A tyrosine on a helix of N-acetyldiaminopimelate deacetylase from Bacillus licheniformis marked the site addressed by a 63-residue helical minibinder. All structures and binding outcomes described here were computed predictions, and none was measured.

Target sequence: MKLDELAAIRRDLHQIPELGFQEYKTQAYLLNHLAKHPEGRIEIEKWRTGLFVKVKGTAPEKILAYRADMDGLSIREDTGYSFSSVHQDRMHACGHDFHMTIALGIIDHFVRHPVKQDLLFLFQPAEEGPGGAEPMLESDLFKKWEPSMITALHIAPELPVGTIGTKSGLLFANTSELVIELEGKGGHAAYPHLAEDMVVAASSLVTQMQSIVARNVDPLDSAVITIGTITGGSAQNIIAQEARLEGTIRTLSPASMEQVKKRIEAMVRGLETAYQCSGKVSYPAAYYQVCNSSDLVEDFMQFVSENGLAEVVRSKEAMTGEDFGYMLKKYPGFMFWLGVDSPYGLHHAKLQPKEEALETAVRVMTAYFSSKAN

Starting binder sequence: GEELSPSERRRLKRERQREFERLIREAIRDGDHEEVARLNSEAFTRGLMNEEIRDLMRKFIFQ

Co-folded model of the target and the binder:
Amino acid sequence: MKLDELAAIRRDLHQIPELGFQEYKTQAYLLNHLAKHPEGRIEIEKWRTGLFVKVKGTAPEKILAYRADMDGLSIREDTGYSFSSVHQDRMHACGHDFHMTIALGIIDHFVRHPVKQDLLFLFQPAEEGPGGAEPMLESDLFKKWEPSMITALHIAPELPVGTIGTKSGLLFANTSELVIELEGKGGHAAYPHLAEDMVVAASSLVTQMQSIVARNVDPLDSAVITIGTITGGSAQNIIAQEARLEGTIRTLSPASMEQVKKRIEAMVRGLETAYQCSGKVSYPAAYYQVCNSSDLVEDFMQFVSENGLAEVVRSKEAMTGEDFGYMLKKYPGFMFWLGVDSPYGLHHAKLQPKEEALETAVRVMTAYFSSKAN
Amino acid sequence: GEELSPSERRRLKRERQREFERLIREAIRDGDHEEVARLNSEAFTRGLMNEEIRDLMRKFIFQ
Repeated sequence: MKLDELAAIRRDLHQIPELGFQEYKTQAYLLNHLAKHPEGRIEIEKWRTGLFVKVKGTAPEKILAYRADMDGLSIREDTGYSFSSVHQDRMHACGHDFHMTIALGIIDHFVRHPVKQDLLFLFQPAEEGPGGAEPMLESDLFKKWEPSMITALHIAPELPVGTIGTKSGLLFANTSELVIELEGKGGHAAYPHLAEDMVVAASSLVTQMQSIVARNVDPLDSAVITIGTITGGSAQNIIAQEARLEGTIRTLSPASMEQVKKRIEAMVRGLETAYQCSGKVSYPAAYYQVCNSSDLVEDFMQFVSENGLAEVVRSKEAMTGEDFGYMLKKYPGFMFWLGVDSPYGLHHAKLQPKEEALETAVRVMTAYFSSKAN
Repeated sequence: GEELSPSERRRLKRERQREFERLIREAIRDGDHEEVARLNSEAFTRGLMNEEIRDLMRKFIFQ
């Protein structure tokens, strides 16, 4: 598939961003594109708003998989493109239009140039929320078409076109949302001895939780607990009967995430005793780390470099939340950054990835799968 | 038996296609985006895609 064809597909998808598990037009677009392939060359199974697309091998013994996410974000596009989003306050501001386009380009190549093994393409809904990777992984379709390895890419605004970046081991950190709700006995501000003050309790908890990072997390590991909002109370002369904390947890290891959560919950239980209140801790969204299979990603980087397919750089770990990590928890594989040279970053209303990168990605992945799937 | 003539097979396929065209148009008019997607998917898996269904889907997606 030529660059102008890839760009046209990307521009079509860019116009129709849809939120997680509401990607109806996106799924229809993908199906209509895939319907143009010769009968019998692909098998397609619908999973909620996503798709499993298997390109048949000539003598398959195993399945190699590739994942592309589908959803857009609640962002009003401000790029000025003639192909800007036609959906009010929705934009592909994380490059998922690129990811899907690249997958279609790879599919097109292997429909025309079959390899020995089956290739499985996962069009995954709801990456940005509420999280599609884990439930998709648990589906009967994933069990039916179990891959021996799985790959994905993500666009990187800060890297030049023609560059890919990745590393062995940890690429993206573990992340979790954190909500703490406190409820106690309120009262009149003049009579504090008759009440339990939830503003005081919440303030104490916010500062107390920082000791988890300093004193409980291994000094050779890294964790961040950020409380972004604290709310409580109704009026200056009323002792607050409730308070709410909203924040995030980010760690470089799953063990530290588990330890941080246990310590937060223990501190809330202690707070309940100290302030005679009740506390509820919840984690509305959580993303498992993206940890690359070292042997596979080192082989991939060497293959790309030796064949002059793209410039290869070794990346640093990032604190980016990405739910592809759930798939890598179960199957060997890797993720890499694709350079797109945008002056504006991910989740920005002016994100402007260069479309030439579509051709780089298709070239890299078709060469790689040709090497590994024969 | 089950072995229809080539002309009978073509006639039945066209009738099924017209049925999907009607159902898709109705779902679009009703604003039922999930049903439009379901019908398109079913037409694909049953080998019933044609230019009219593709045209309906282009209008649905972009209009």

That tyrosine, Y24, lay against H33, E34 and A37 on binder helix 2. Further along this helix, N40 hydrogen-bonded to target N32, and F44 rested on target A35 and I44. The end of binder helix 3 met the target around I16, K25 and Y29. Each variant was made from, and compared with, the parent sequence, meaning the best design up to that point.

The first variant changed I to L at position 61, in helix 3, where the isoleucine touched target I16, A28 and Y29. With this mutation included, the binder was predicted to underperform the parent sequence. No reliable bound structure emerged. Since the two residues are equally large and both nonpolar, the patch may have preferred the shape of the beta-branched isoleucine.

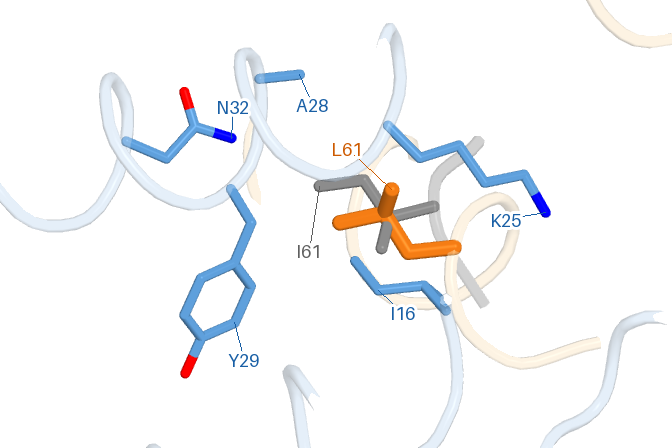
I to L at position 61, with the old side chain in gray, the new one in orange, and target I16, K25, A28, Y29 and N32 in blue. These views use one predicted model apiece and draw its polar contacts as dashes; the text goes by what most predictions agree on, which may be fewer bonds.

Earlier in helix 3, R to W at position 54 replaced an arginine that only grazed target N32. With this mutation, the modelled complex seemed more tightly bound, and the variant became the parent sequence. W54 lay against target N32 and A35, while binder F62 lost its contact with target Q15. The broad indole probably covered the target helix better than the flexible, charged arginine had.

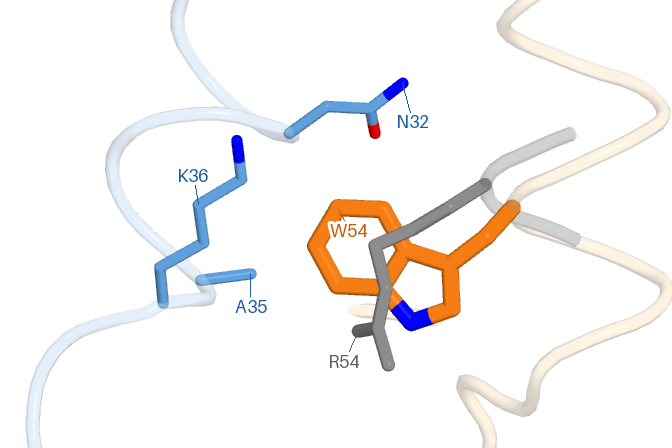
R to W at position 54, beside target N32, A35 and K36.

The next variant changed F to L at both positions 60 and 62, in helix 3. F60 had leaned on target K25, and F62 on target D12 and Y29. With the pair applied, predicted binding was greatly reduced, and the binder could not be placed with confidence. Leucine is smaller and lacks a flat ring, so lost packing was plausible, though neither position could be singled out.

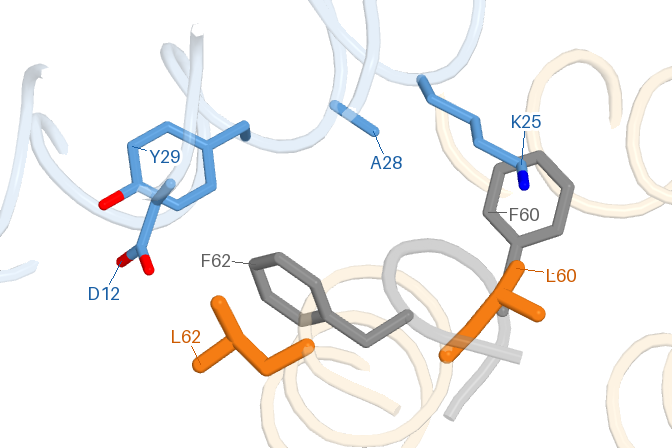
F to L at positions 60 and 62, with target D12, K25, A28 and Y29.

A to V at position 37, in helix 2, came together with W to R at position 54. The alanine had touched target Y24, and the tryptophan target N32 and A35. The double change seemed to hurt computed binding, and it left the binding mode uncertain. Undoing the earlier tryptophan gain could have explained this, so the valine's own effect remained unknown.

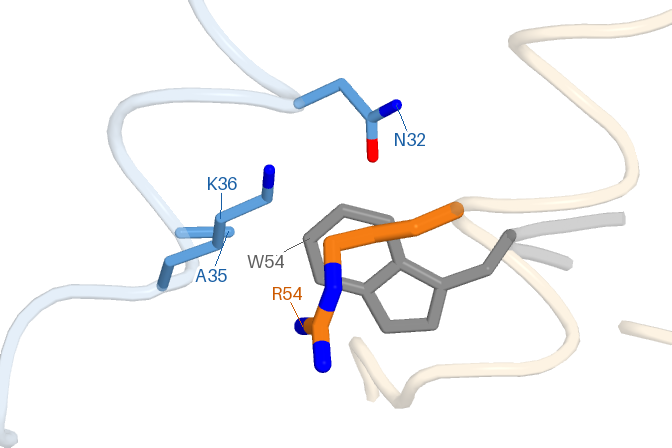
W to R at position 54, near target N32, A35 and K36.

F to D at position 44 altered a helix 2 residue that sat against target L31, A35 and I44 in the parent sequence. After this mutation, the binder was expected to bind far more loosely. There was no dependable complex to inspect, but a short, charged aspartate would cover little of this nonpolar patch and would be costly to bury there.

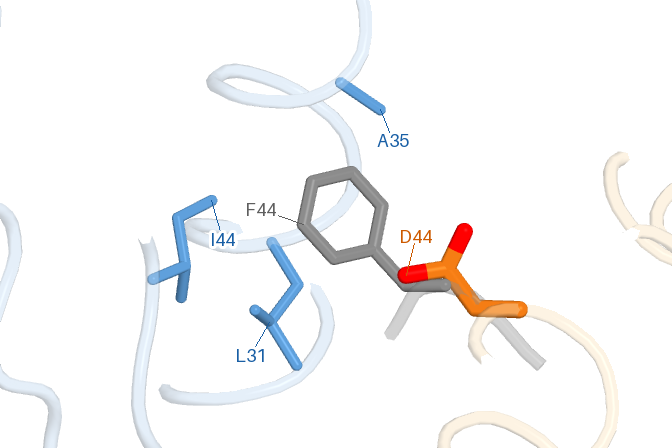
F to D at position 44, facing target L31, A35 and I44.

Another variant paired H to Y at position 33 with M to V at position 49, in the loop between helices 2 and 3. The histidine had rested on target Y24, while the methionine had scarcely reached target N32. As long as both mutations were included, the binder was predicted to fall short of the parent sequence. Its placement was unresolved, and either the larger ring or the shorter loop side chain could have been responsible.

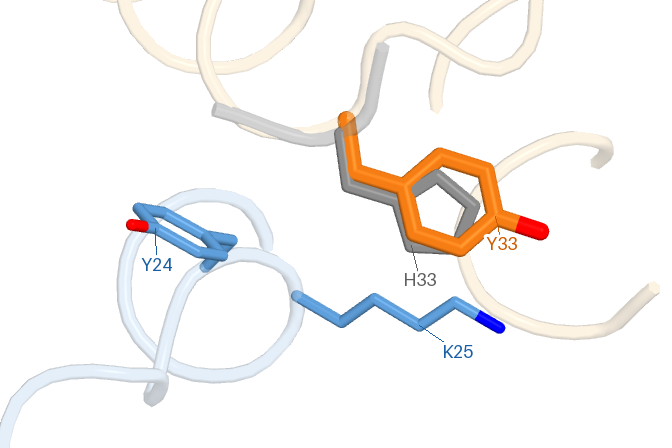
H to Y at position 33, next to target Y24 and K25.

F to K at position 62 exchanged the ring lying against target D12 and Y29 for a flexible, positive side chain. With lysine there, the computed complex seemed more loosely bound, and its geometry was unreliable. Lysine could in principle pair with target D12, but any such attraction apparently did not make up for the aromatic packing.

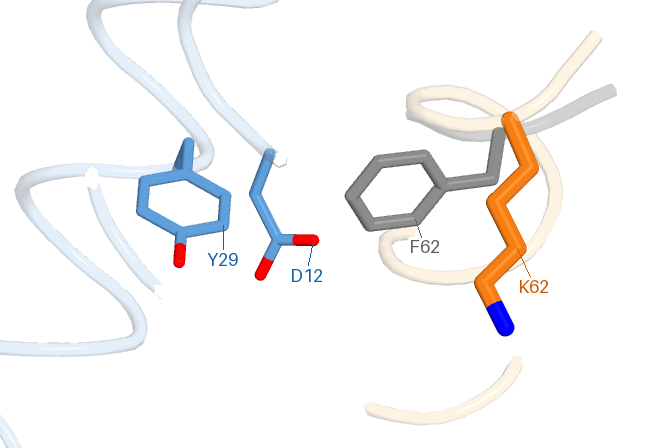
F to K at position 62, with target D12 and Y29.

H to M at position 33 removed the imidazole that touched target Y24. With this mutation applied, predicted binding was roughly maintained, and the parent sequence was kept. M33 contacted target K25 instead of Y24, which suggested an even trade and no strict need for a ring at this position.

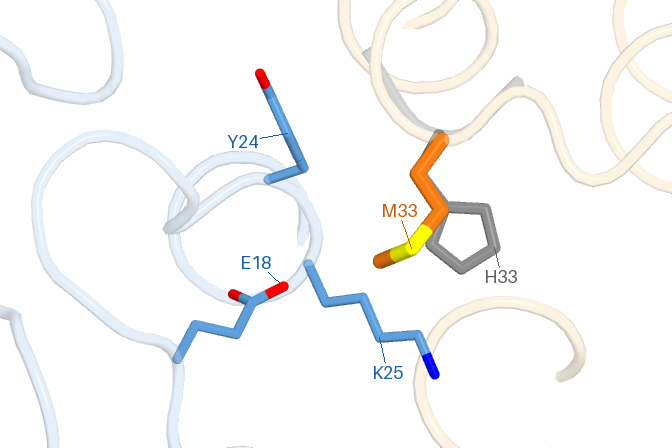
H to M at position 33, among target E18, Y24 and K25.

F to Y at position 62 added a hydroxyl to the ring that met target D12 and Y29. The change seemed to hurt badly in the prediction, which offered no trustworthy bound arrangement. The hydroxyl may have crowded the site or been buried without a good partner. Together with the lysine result, this pointed to a preference for a wholly nonpolar ring.

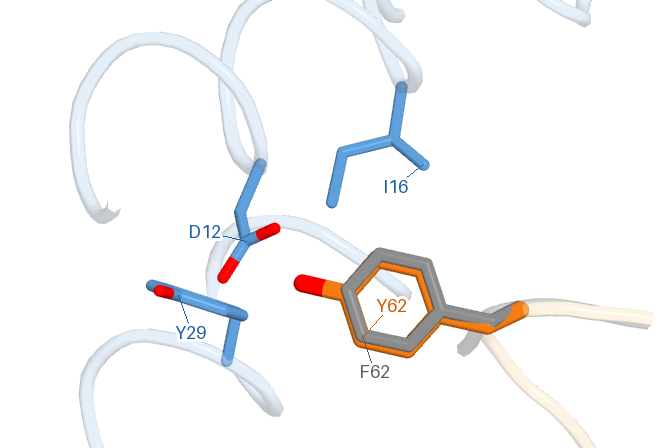
F to Y at position 62, with the variant overlaid on the earlier design's pose beside target D12, I16 and Y29.

H to R at position 33 put a long, positive side chain in place of the histidine on target Y24. After this mutation, the binder was predicted to bind much more loosely, with no well-defined position on the target. Because the long but neutral methionine had been tolerated, repulsion from nearby target K25 was a reasonable explanation.

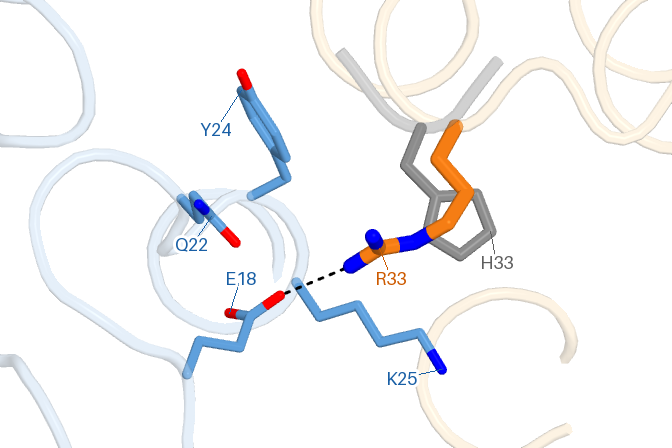
H to R at position 33, with target E18, Q22, Y24 and K25.

H to D at position 33 was then combined with M to F at position 49. The histidine had contacted target Y24, and the loop methionine had only brushed target N32. With both included, the binder was predicted to outbind the parent sequence by a wide margin, and both mutations were carried forward. D33 kept the contact with target Y24, while F49 settled onto target N32 and A35. The ring probably filled out the packing, and the aspartate may have suited the positive charge of target K25, although no salt bridge was seen. Neither mutation was tested alone, so the credit belonged to the pair.

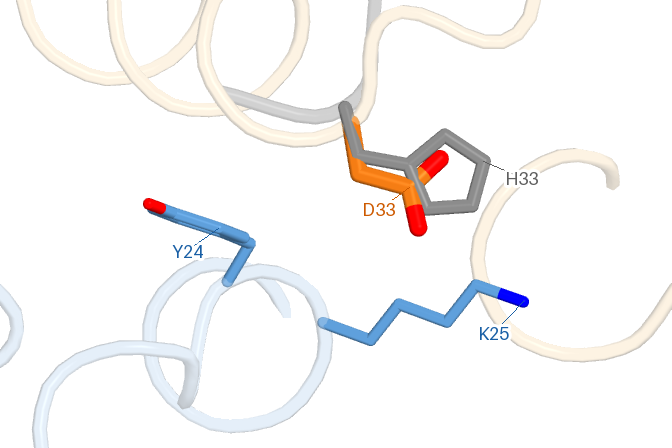
H to D at position 33, beside target Y24 and K25.

I to Y at position 61 replaced the helix 3 isoleucine nestled among target I16, A28 and Y29. With tyrosine there, the modelled complex seemed far more loosely bound, and its contacts could not be assigned reliably. The ring was probably too bulky for a spot where even leucine had been a poorer substitute.

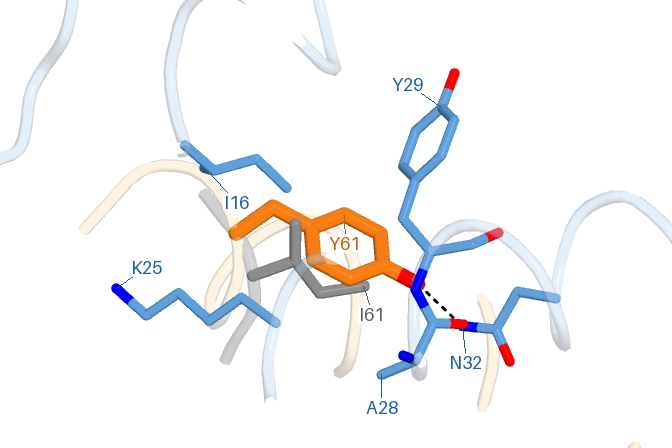
I to Y at position 61, among target I16, K25, A28, Y29 and N32.

In helix 2, E to H at position 34 changed another neighbor of target Y24. With this mutation applied, computed binding was reduced. H34 still lay against target Y24, so the contacts did not explain the loss.

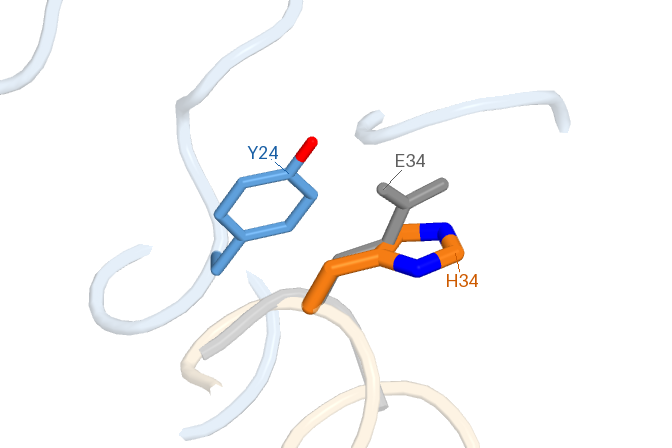
E to H at position 34, next to target Y24.

S to Y at position 41 enlarged a helix 2 residue that had made only glancing contact with target L31 and K46. After this mutation, the binder was expected to bind more tightly, and the tyrosine was retained. Y41 pressed against target L31 and K46 and formed hydrogen bonds to target E45 and the backbone of K46. It appeared to span a gap that serine could not, offering a ring for packing and a hydroxyl for the polar groups of the target strand.

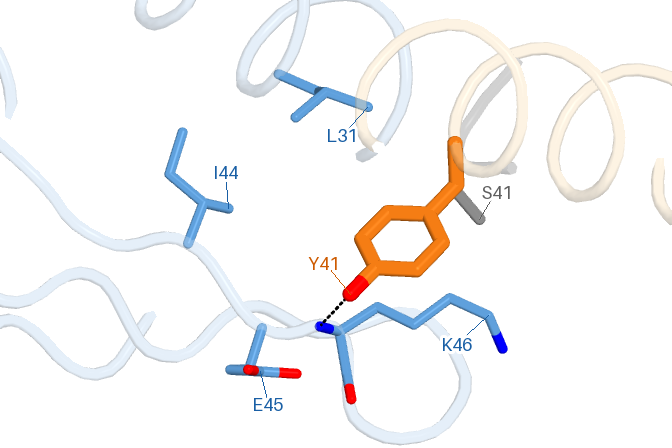
S to Y at position 41, with target L31, I44, E45 and K46.

This last variant was the best design overall, with a confidently modelled interface and far better predicted binding than the start. It carried H to D at position 33, S to Y at position 41, M to F at position 49 and R to W at position 54.

Final binder sequence: GEELSPSERRRLKRERQREFERLIREAIRDGDDEEVARLNYEAFTRGLFNEEIWDLMRKFIFQ

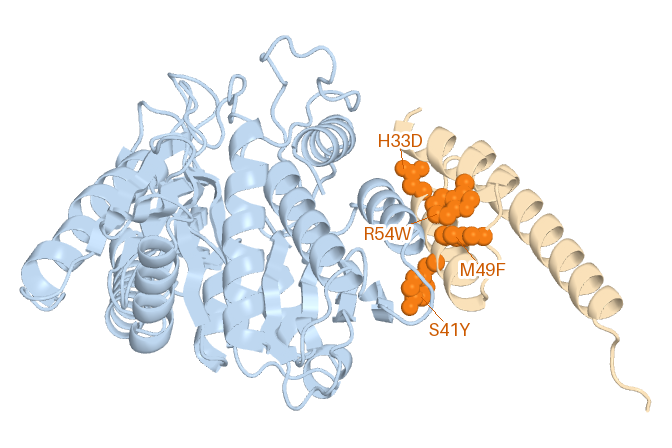
The whole final complex, with the target in pale blue, the binder in pale orange and the side chains that differ from the start as orange spheres.

The predictions favored aromatic side chains where the binder had hardly reached the target. In the final complex, Y41 joined packing to hydrogen bonds at the target strand, F49 covered target N32 and A35, and W54 lay on target N32 and K36. Alongside them, binder N40 kept its hydrogen bond to target N32, though it was never varied. Established nonpolar contacts were best left intact: F44 on target L31, A35 and I44, the branched I61 on target I16, A28 and Y29, and F62 on target D12, I16 and Y29. F60 also stayed, against target K25, but was never tested alone.

Near target Y24, the favored design had acidic D33 and E34 with a small A37, although the separate value of D33 and A37 was not established. On the binder, the predictions argued against arginine at 33, histidine at 34, aspartate at 44, a reshaped or enlarged side chain at 61, and a charge or hydroxyl at 62.